A phenylalanine on the last turn of a helix, just before an arginine and a pair of prolines, was the landmark of this site on a bacterial SWIM zinc finger family protein. The binder was an antibody Fv, with its heavy chain (HC) and light chain (LC) each numbered sequentially. All structures and binding outcomes here came from computation, and none was measured.

Target: MDLMTFIGKSSEANIGKAIREFSFRPPRVEIVEERENLVKAYVSTSEGGNFAVMLSEDTASCGCRDNFQKGEICKHILVLVFHLIKERNP

Starting design: VH: DVQLQQSGAELVRPGASVKLSCKASGYNFNDLNVHWVKQTPVHGLEWIGAIALFFDVNAYSQKFKGKATKTADKSSSTAYMELRSLTSEDSAVYYCTIEIHGQNYLLYWGQGTLVTVSS VL: DIVMTQSPKSMSMSVGERVTLSCKASENIGNDLSWYQQKPEQSPKLLIYGASNRHTGVPDRFTGSGSATDFTLTLSSVQAEDLADYYCGQKDGESFTFGAGTKLELK

Backbone model:
């Protein structure tokens, strides 16, 4: 799975906000399942949400309003992507 | 344990710039947020800013925007802070200190660098 | 920015006395408060994180408590080596803020 694909689908503004949040106030990430082309996780924010996030080869989904209703690559998806990049490049 | 080794004391003239260094060892450098803190007898500990090293993102105290610039060299595991347009108000001890990404507290501190601005 | 107000500014104590230091935040910060000790001629060092968790190696005579806006650091029995400046600090979004500190001196 190419994690950069999900970043490329996101807006510059959303990427910038997610980078700053990840850098200074990272949400908690709980990986439920991780395979080469599938990741399932829960992403918890300081705002109290706990969202099921899935990455599949080139598809991302989250139960939050921004993704579920608007189809955006939301901050929860981006934070999971950044978490995986960090874990894979120690 | 993370060790933070700071550069030596500086005696500089008003109007000059100085670049302070902070070498980290004992932990993955990219997983650190490096903070800089100024100390004077009058103001105690003042937070200058932090650099989050995973993406090289800076945050600054409003007071120190324009005065301080923070950078890092990942190949040497060294963080830097440059202070520009020095005045006597910049005479202080400057600490680097680290937060392990996401922990929200300053875990290990360098030994401090004394900067004296004198005409 | 959140303002952290420490009191008292200083206090003189005898060895063996119980000491309570105060740190108040200008808005609710949950339990995101840390305490730092700075002995003369030394760097600060972490004592307490998350309002009440002692850092490794910190003696159990140090107790942090409080939440939201009101926090305390208590020494159950002051020792000579505890004479230092004590700072509280907290992270607000991207920023970090310290209190002005409390100086603990021996009578």
């Amino acid at each position: 799975m190419d994690l950069m694909t999900f970043i490329g689908k996101s807006s510059e503004a959303n990427i910038g906000k997610a980078i700053r949040e990840f850098s200074f106030r990272p949400p908690r990430v709980e990986i439920v399942e991780e395979r080469e082309n599938l990741v399932k996780a829960y992403v918890s924010t300081s705002e109290g949400g706990n969202f099921a996030v899935m990455l599949s080869e080139d598809t991302a989904s989250c139960g939050c309003r921004d993704n579920f209703q608007k189809g955006e690559i939301c901050k929860h998806i981006l934070v999971l992507v950044f978490h995986l990049i960090k874990e894979r490049n120690p | 344990d993370v060790q933070l080794q700071q550069s030596g004391a500086e005696l500089v003239r008003p109007g000059a710039s100085v670049k302070l260094s902070c070498k980290a060892s004992g932990y993955n450098f990219n997983d650190l947020n490096v903070h800089w803190v100024k100390q004077t007898p009058v103001h105690g500990l003042e937070w200058i800013g932090a650099i989050a090293l995973f993406f090289d993102v800076n945050a600054y105290s409003q007071k120190f925007k324009g005065k301080a610039t923070k950078t890092a060299d990942k190949s040497s595991s060294t963080a830097y802070m440059e202070l520009r347009s020095l005045t006597s108000e910049d005479s202080a001890v400057y600490y680097c200190t680290i937060e392990i990404h996401g922990q929200n507290y300053l875990l290990y501190w360098g030994q401090g660098t004394l900067v004296t601005v004198s005409s | 920015d959140i303002v952290m107000t420490q009191s008292p500014k200083s206090m003189s104590m005898s060895v063996g006395e119980r000491v309570t230091l105060s740190c108040k935040a200008s808005e609710n910060i949950g339990n995101d408060l840390s305490w730092y000790q700075q002995k003369p001629e030394q760097s600060p060092k972490l004592l307490i994180y998350g309002a009440s968790n002692r850092h490794t190696g910190v003696p159990d005579r140090f107790t942090g408590s409080g939440s939201a806006t009101d926090f305390t650091l208590t020494l159950s029995s002051v020792q000579a080596e505890d004479l230092a400046d004590y700072y509280c600090g907290q992270k607000d979004g991207e920023s970090f803020t310290f209190g002005a500190g409390t100086k603990l001196e021996l009578k």

That landmark was Phe24, and like every residue here without an HC or LC label, it belonged to the target. HC Ala52, HC Val57, HC Ala59, LC Lys91 and LC Glu94 surrounded it in the starting model. HC Phe54 and HC Phe55 covered a neighbouring helical patch around Phe22, while HC Asn33 and HC His101 hydrogen-bonded to the backbone of Ser23 and Phe22, respectively. Salt bridges joined HC Asp31 to Lys86 and LC Glu94 to Arg20.

The first trial combined HC Asn30→Thr, HC Asn104→Met and LC Asp92→Ser, and predicted affinity rose. In CDR-H3, HC Asn104 had only grazed Phe24, whereas the methionine packed against Pro26, whose nonpolar ring suits a flexible, greasy side chain. The other positions made no lasting contact before or after. The methionine was thus the plausible contributor, though it was not tested alone, and all three substitutions entered the working design.

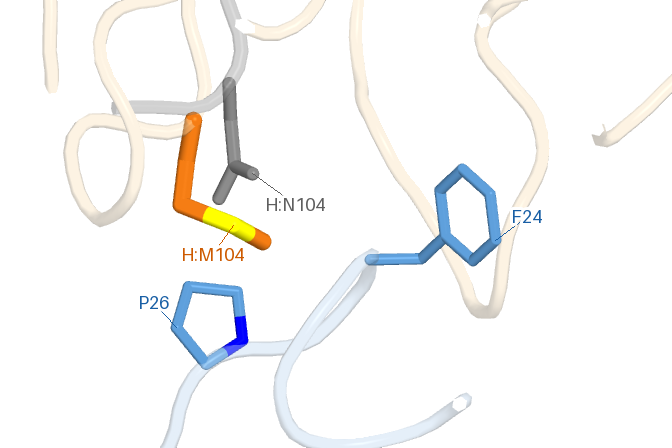
HC Asn104→Met beside Phe24 and Pro26, with the old side chain gray, the new one orange and target residues blue. Each close-up shows one of several predicted models, with close polar atoms joined by dashes; the discussion ignores those that don't recur across predictions.

HC Asn33→Tyr in CDR-H1 and HC Ala59→Val in CDR-H2 came out far behind in the prediction. The asparagine had bonded to the Ser23 backbone and the alanine had rested on Phe24. The variant could not be placed reliably, so I could only infer that larger side chains crowded this close-fitting region.

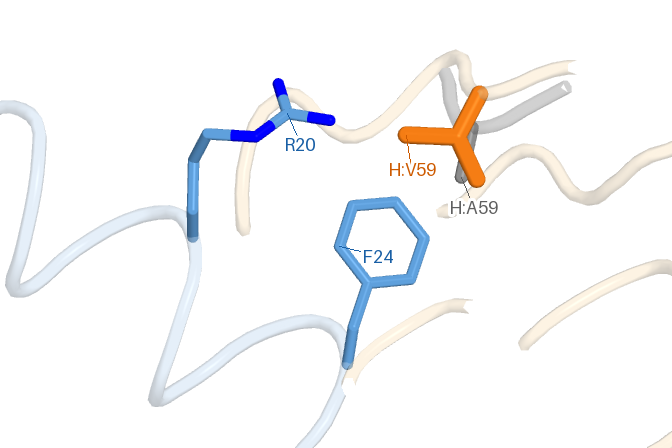
HC Ala59→Val near Arg20 and Phe24, with the variant laid onto the earlier pose.

Trial 3 paired HC Phe55→Val with HC Val57→Ile, both in CDR-H2, and predicted affinity fell steeply. No trustworthy complex emerged. HC Phe55 had spanned Ile19, Phe22 and Phe82, a hydrophobic surface probably too broad for valine, while isoleucine added bulk where HC Val57 already met Phe24.

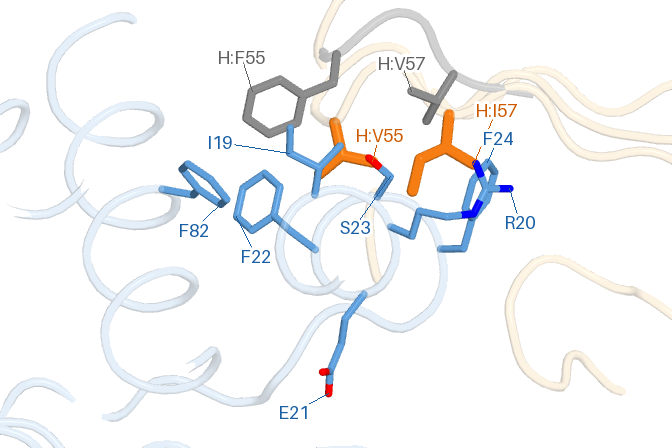
HC Phe55→Val and HC Val57→Ile laid onto the earlier pose, near Ile19, Phe22, Phe24 and Phe82.

With HC Asn28→Leu, HC Asn33→Glu and HC Asn58→His, the design came out far behind in the prediction, its binding mode uncertain. HC Asn28 had only brushed Pro90, but HC Asn33 had bonded to the Ser23 backbone, and the main chain of HC Asn58 to Arg20. Glutamate cannot donate a hydrogen bond as an amide does, which may have contributed.

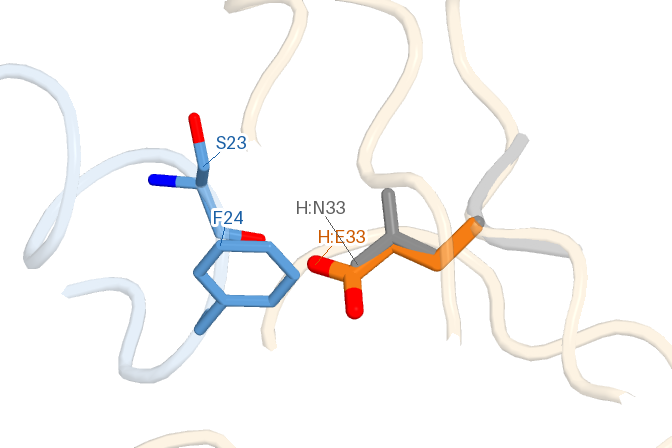
HC Asn33→Glu beside Ser23 and Phe24, superposed on the earlier pose.

Predicted affinity fell in trial 5, which brought HC Asn58→Phe and LC Gly93→Tyr. The main-chain bond from HC position 58 to Arg20 survived. In CDR-L3, where glycine had hardly reached the target, tyrosine packed on Arg25 and bonded to the Glu21 backbone. HC Met104 lost Pro26, however, so the new contacts may have come at the expense of fit elsewhere.

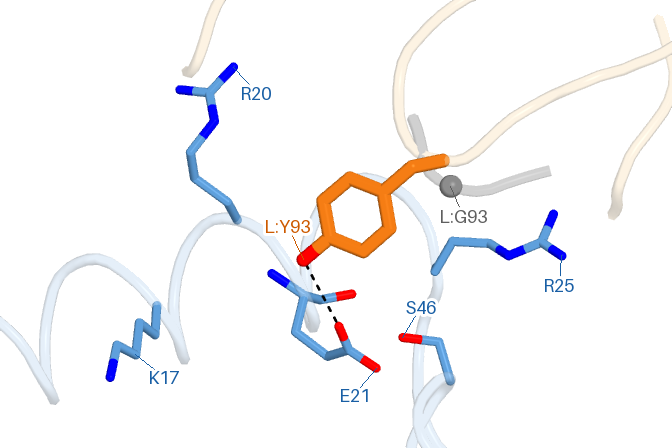
LC Gly93→Tyr with Arg20, Glu21 and Arg25.

HC Val57→Ile together with LC Glu94→Ala sent predicted affinity sharply down and left no dependable pose. Both original residues had touched Phe24, and the glutamate had also paired with Arg20. Alanine offered neither that charge nor that reach, although the isoleucine, now present in another large loss, could equally have been responsible.

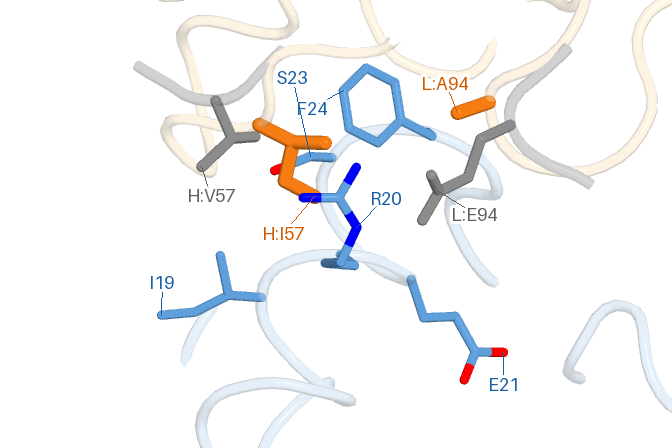
HC Val57→Ile and LC Glu94→Ala near Arg20 and Phe24, laid onto the earlier pose.

Trial 7, HC Asp31→Trp with HC Gly102→Leu, came out behind in the prediction. Tryptophan exchanged the Lys86 salt bridge for packing on Phe22 and Lys86 and a bond to the Asn89 backbone. Leucine lay against Phe24, Pro26 and Pro27, where glycine had merely skimmed Pro26. Meanwhile HC Phe54 lost Lys86, hinting that the added bulk disturbed existing packing.

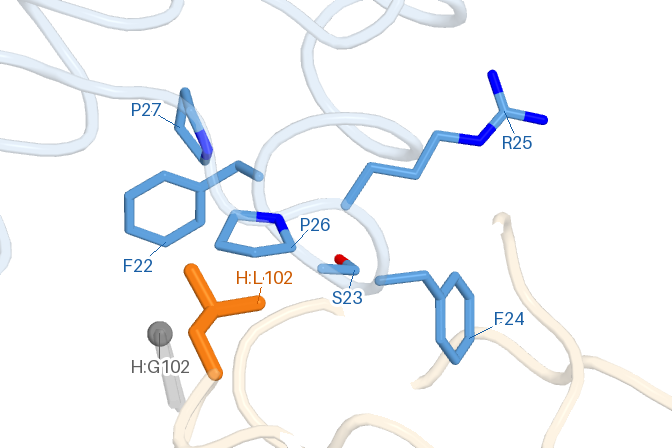
HC Gly102→Leu alongside Phe24, Pro26 and Pro27.

Next came HC Asp31→Glu and HC Phe55→Asp, and predicted affinity fell a long way, with no reliable complex to inspect. The first kept the negative charge that had paired with Lys86. The second replaced the ring on Ile19, Phe22 and Phe82 with a carboxylate, which is costly to bury and seemed the likelier cause.

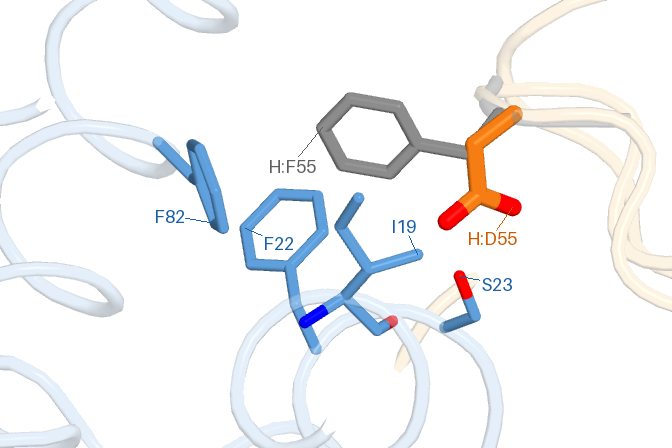
HC Phe55→Asp facing Ile19, Phe22 and Phe82, overlaid on the earlier pose.

In trial 9, HC Asp31→His and LC Gly93→Leu came out ahead in the prediction. Histidine gave up the salt bridge but packed on Lys86 and Pro90 and bonded to the Asn89 backbone. Around it, HC Asn28 gained bonds to the backbone of Asn89 and Pro90, and HC Phe54 reached Ile85, though LC Lys91 stopped packing on Phe24. The leucine, like the glycine, scarcely touched Phe24 or Arg25, so I suspected the compact, polar ring had improved the fit at the target's C-terminal end. Both substitutions were kept.

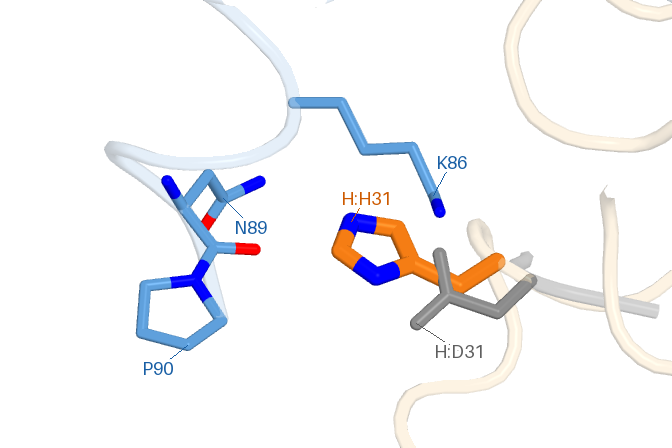
HC Asp31→His with Lys86, Asn89 and Pro90.

Predicted affinity fell with HC Asn58→Gly and LC Asp32→Gly. The bond from HC position 58 to Arg20 persisted, as it needed only the main chain. In CDR-L1, however, LC Asp32 had been forming a salt bridge with Arg25, and glycine made no stable contact. That lost pairing, or looser loops, could have accounted for the fall.

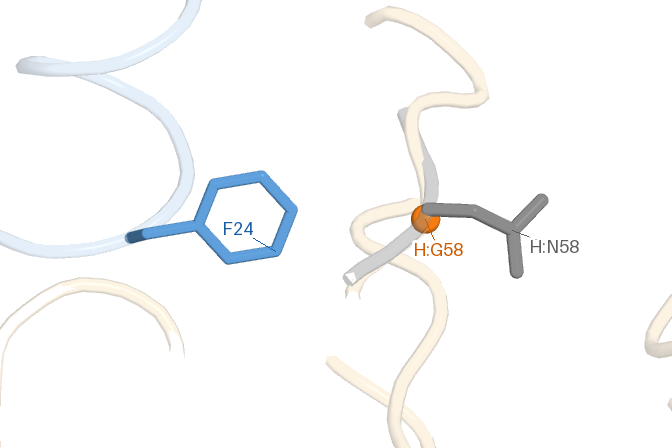
HC Asn58→Gly near Phe24.

Trial 11 introduced HC Asn28→Ala and HC His31→Tyr, and it came out far behind in the prediction. Alanine lost the asparagine's bonds to Asn89 and Pro90. Tyrosine packed on Lys86 and bonded to the backbone of Lys86 and Asn89, but no longer packed on Pro90. HC Phe54 also left Ile85 and HC His101 left Ser23, suggesting that the disturbance spread beyond CDR-H1.

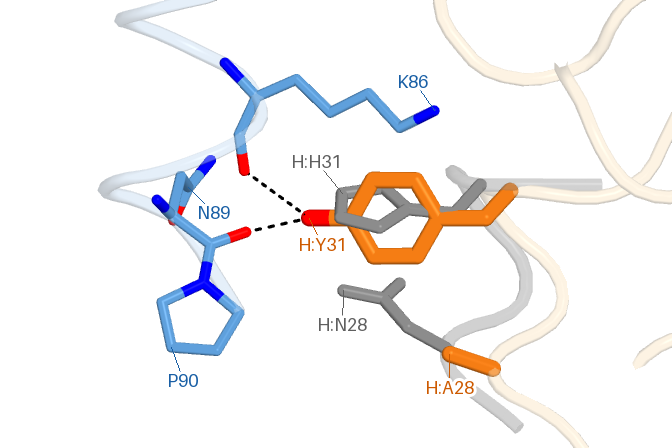
HC His31→Tyr and HC Asn28→Ala beside Lys86, Asn89 and Pro90.

With HC Asp56→Ile, LC Ile29→Val and LC Leu93→Lys, predicted affinity rose. The first two positions had no persistent target contact in either form. Lysine, long and positively charged, reached a salt bridge with Glu47 where leucine had offered almost nothing, and neighbouring LC Ser92 gained a main-chain bond to Arg25. LC Glu94 ceased packing on Arg20 but kept its salt bridge. The new charge pair was the most evident explanation, and all three substitutions joined the working design.

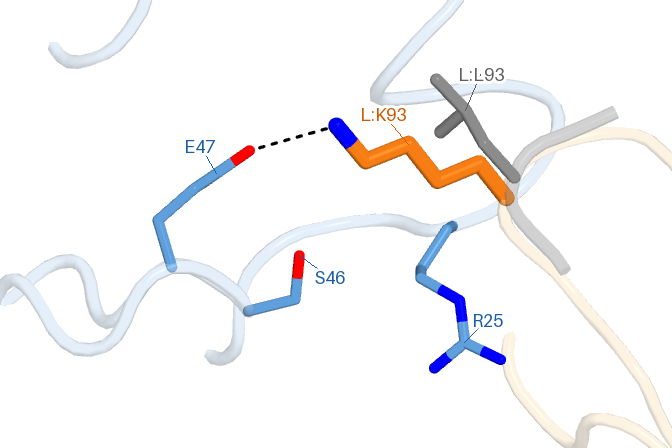
LC Leu93→Lys with Arg25, Ser46 and Glu47.

Trial 13 rewrote CDR-L3 with LC Lys91→Gln, LC Lys93→Pro and LC Glu94→Thr, and came out behind in the prediction. Glutamine kept the main-chain bond to Arg25 but lost the lysine's bond to the Phe24 backbone. Proline packed on Arg25 instead of pairing with Glu47, and threonine held neither Arg20 nor Phe24. HC Val57 and HC Asn58 also let go of Arg20, so the loop's charges may have helped seat both chains.

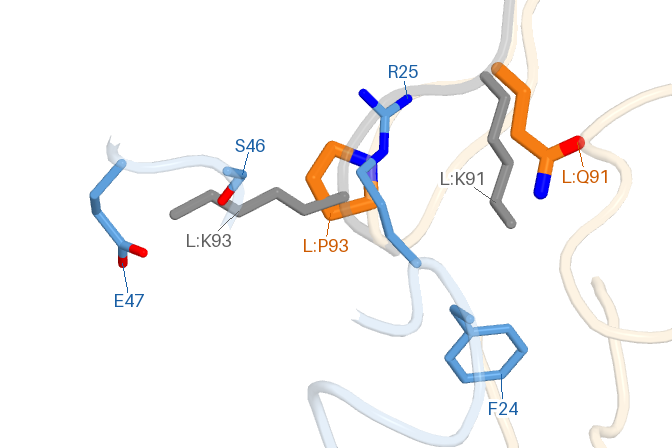
LC Lys91→Gln and LC Lys93→Pro near Phe24, Arg25 and Glu47.

A large fall in predicted affinity followed HC His31→Phe, HC Asn33→Met and HC Phe55→Met, and the pose was unresolved. The first two removed side chains able to hydrogen-bond to the Asn89 and Ser23 backbone. The third put a flexible chain in place of the ring on Ile19, Phe22 and Phe82. Hydrophobicity alone apparently could not replace these interactions.

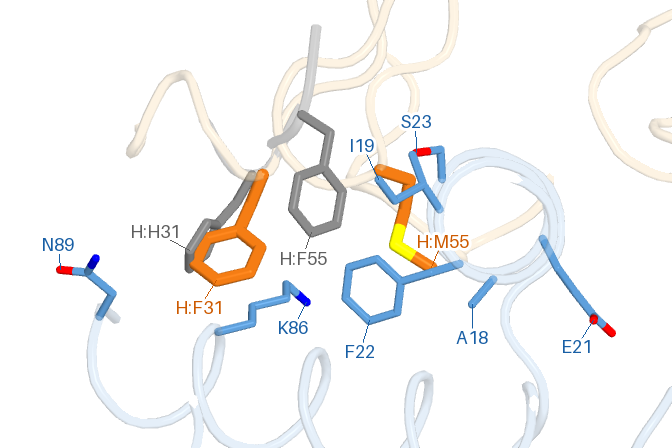
HC Phe55→Met and HC His31→Phe laid onto the earlier pose, with Ile19, Phe22, Lys86 and Asn89.

HC Asn33→Leu with HC Phe54→Gly came out far behind in the prediction, without a credible binding mode. Leucine approximates asparagine's shape but cannot make its bond to Ser23, and glycine removed the ring covering Phe22, Ile85 and Lys86. Either loss might have sufficed.

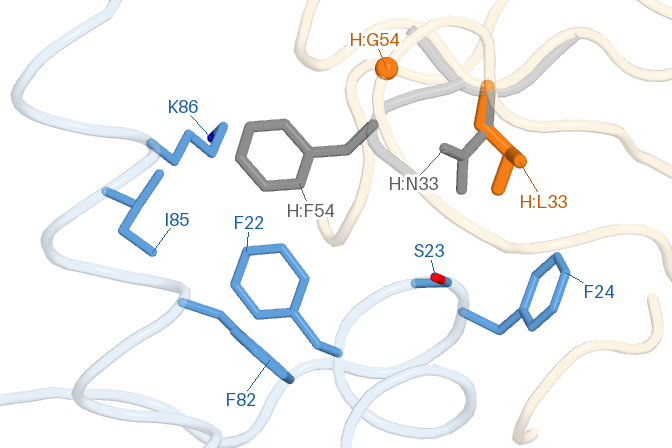
HC Phe54→Gly and HC Asn33→Leu superposed on the earlier pose, near Phe22, Ser23, Ile85 and Lys86.

In trial 16, HC Phe54→Leu, HC His101→Arg and LC Glu94→Gln lowered predicted affinity greatly and gave no convincing complex. HC His101 had bonded to the Phe22 backbone while fitting among Phe22, Ser23, Pro26 and Lys86, plausibly a poor niche for a long cation. Leucine also shrank the cover over Phe22 and Ile85, and glutamine neutralized the partner of Arg20.

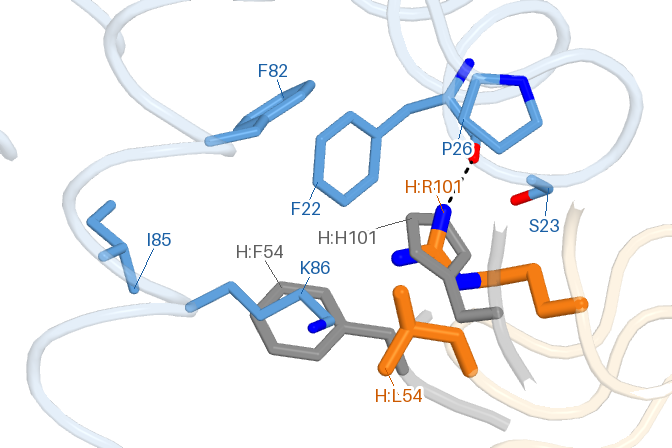
HC His101→Arg and HC Phe54→Leu with Phe22, Ser23, Pro26, Ile85 and Lys86.

HC Ala50→Val and LC Lys93→Tyr came out far behind in the prediction, and the variant's placement was uncertain. Tyrosine removed the charge that had paired with Glu47. Valine added branching at a CDR-H2 position just within reach of Phe24, where there may have been little room.

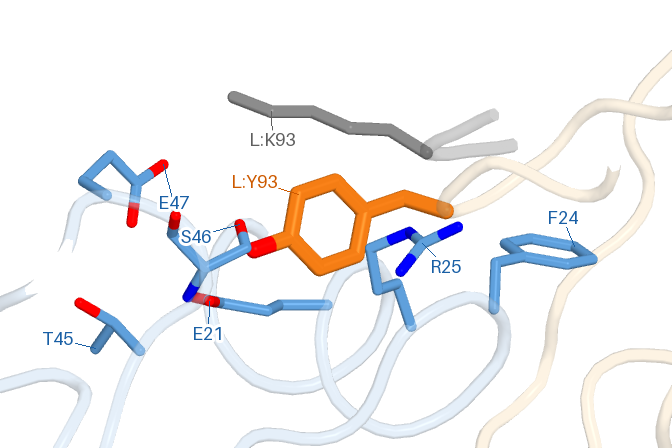
LC Lys93→Tyr overlaid on the earlier pose, near Arg25 and Glu47.

Trial 18 combined HC Ala59→Val, HC Gly102→Ser and LC Lys91→Arg, and predicted affinity fell markedly. Valine still packed on Phe24, and serine now met Pro26. Arginine kept the bond to the Phe24 backbone and packed on that residue, but the main-chain bond to Arg25 disappeared. LC Glu94 gained a salt bridge with Arg25, while HC Val57 and HC Asn58 lost Arg20 and HC His101 lost Ser23. Extra bulk may have shifted the helix, though the contacts did not fully explain so large a fall.

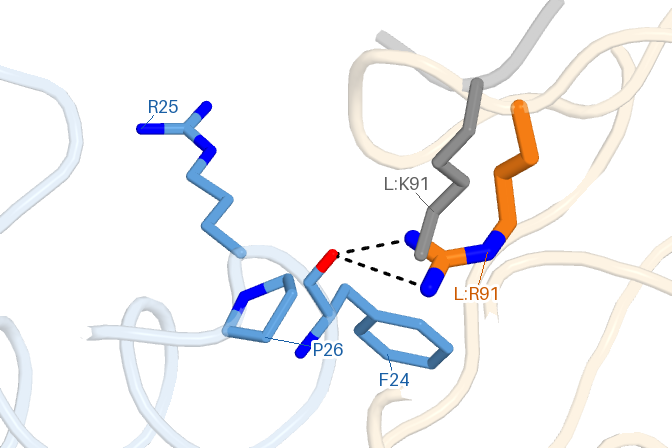
LC Lys91→Arg beside Phe24, Arg25 and Pro26.

The working design from trial 12 was the best overall, far ahead of the start in the prediction and with a confidently modelled interface. It carried HC Asn30→Thr, HC Asp31→His, HC Asp56→Ile, HC Asn104→Met, LC Ile29→Val, LC Asp92→Ser and LC Gly93→Lys.

Final design: VH: DVQLQQSGAELVRPGASVKLSCKASGYNFTHLNVHWVKQTPVHGLEWIGAIALFFIVNAYSQKFKGKATKTADKSSSTAYMELRSLTSEDSAVYYCTIEIHGQMYLLYWGQGTLVTVSS VL: DIVMTQSPKSMSMSVGERVTLSCKASENVGNDLSWYQQKPEQSPKLLIYGASNRHTGVPDRFTGSGSATDFTLTLSSVQAEDLADYYCGQKSKESFTFGAGTKLELK

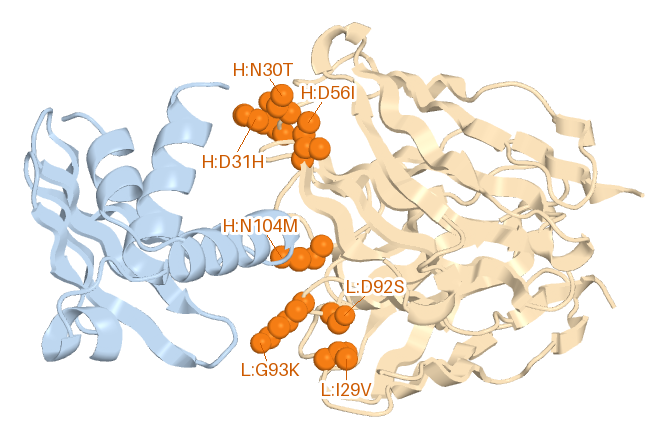
The final complex, with the target pale blue, the binder pale orange and side chains that differ from the start as orange spheres.

Because substitutions always came in groups, the preferences at single positions remained inferences. At the centre, the predictions favored aromatic rings at HC 54 and HC 55 over Ile19, Phe22, Phe82 and Ile85, and small nonpolar side chains at HC 50, HC 52, HC 57 and HC 59 around Phe24. The target's exposed backbone called for polar partners: HC Asn33 at Ser23, HC His101 at Phe22, LC Lys91 at Phe24, and HC Asn28 with HC His31 at Asn89 and Pro90. At the rim, they favored HC Met104 on Pro26 and complementary charges, with LC Glu94 at Arg20, LC Asp32 at Arg25 and LC Lys93 at Glu47.

The changes to avoid, by the same predictions, were shrinking or charging the aromatic pair, crowding Phe24, replacing HC Asn33, HC Asn58 or HC Gly102, stripping the LC charges, and putting rings larger than histidine at HC 31. New contacts from bulkier side chains repeatedly accompanied a fall in predicted affinity, whereas the favored designs extended the edges of the interface and left its centre largely intact.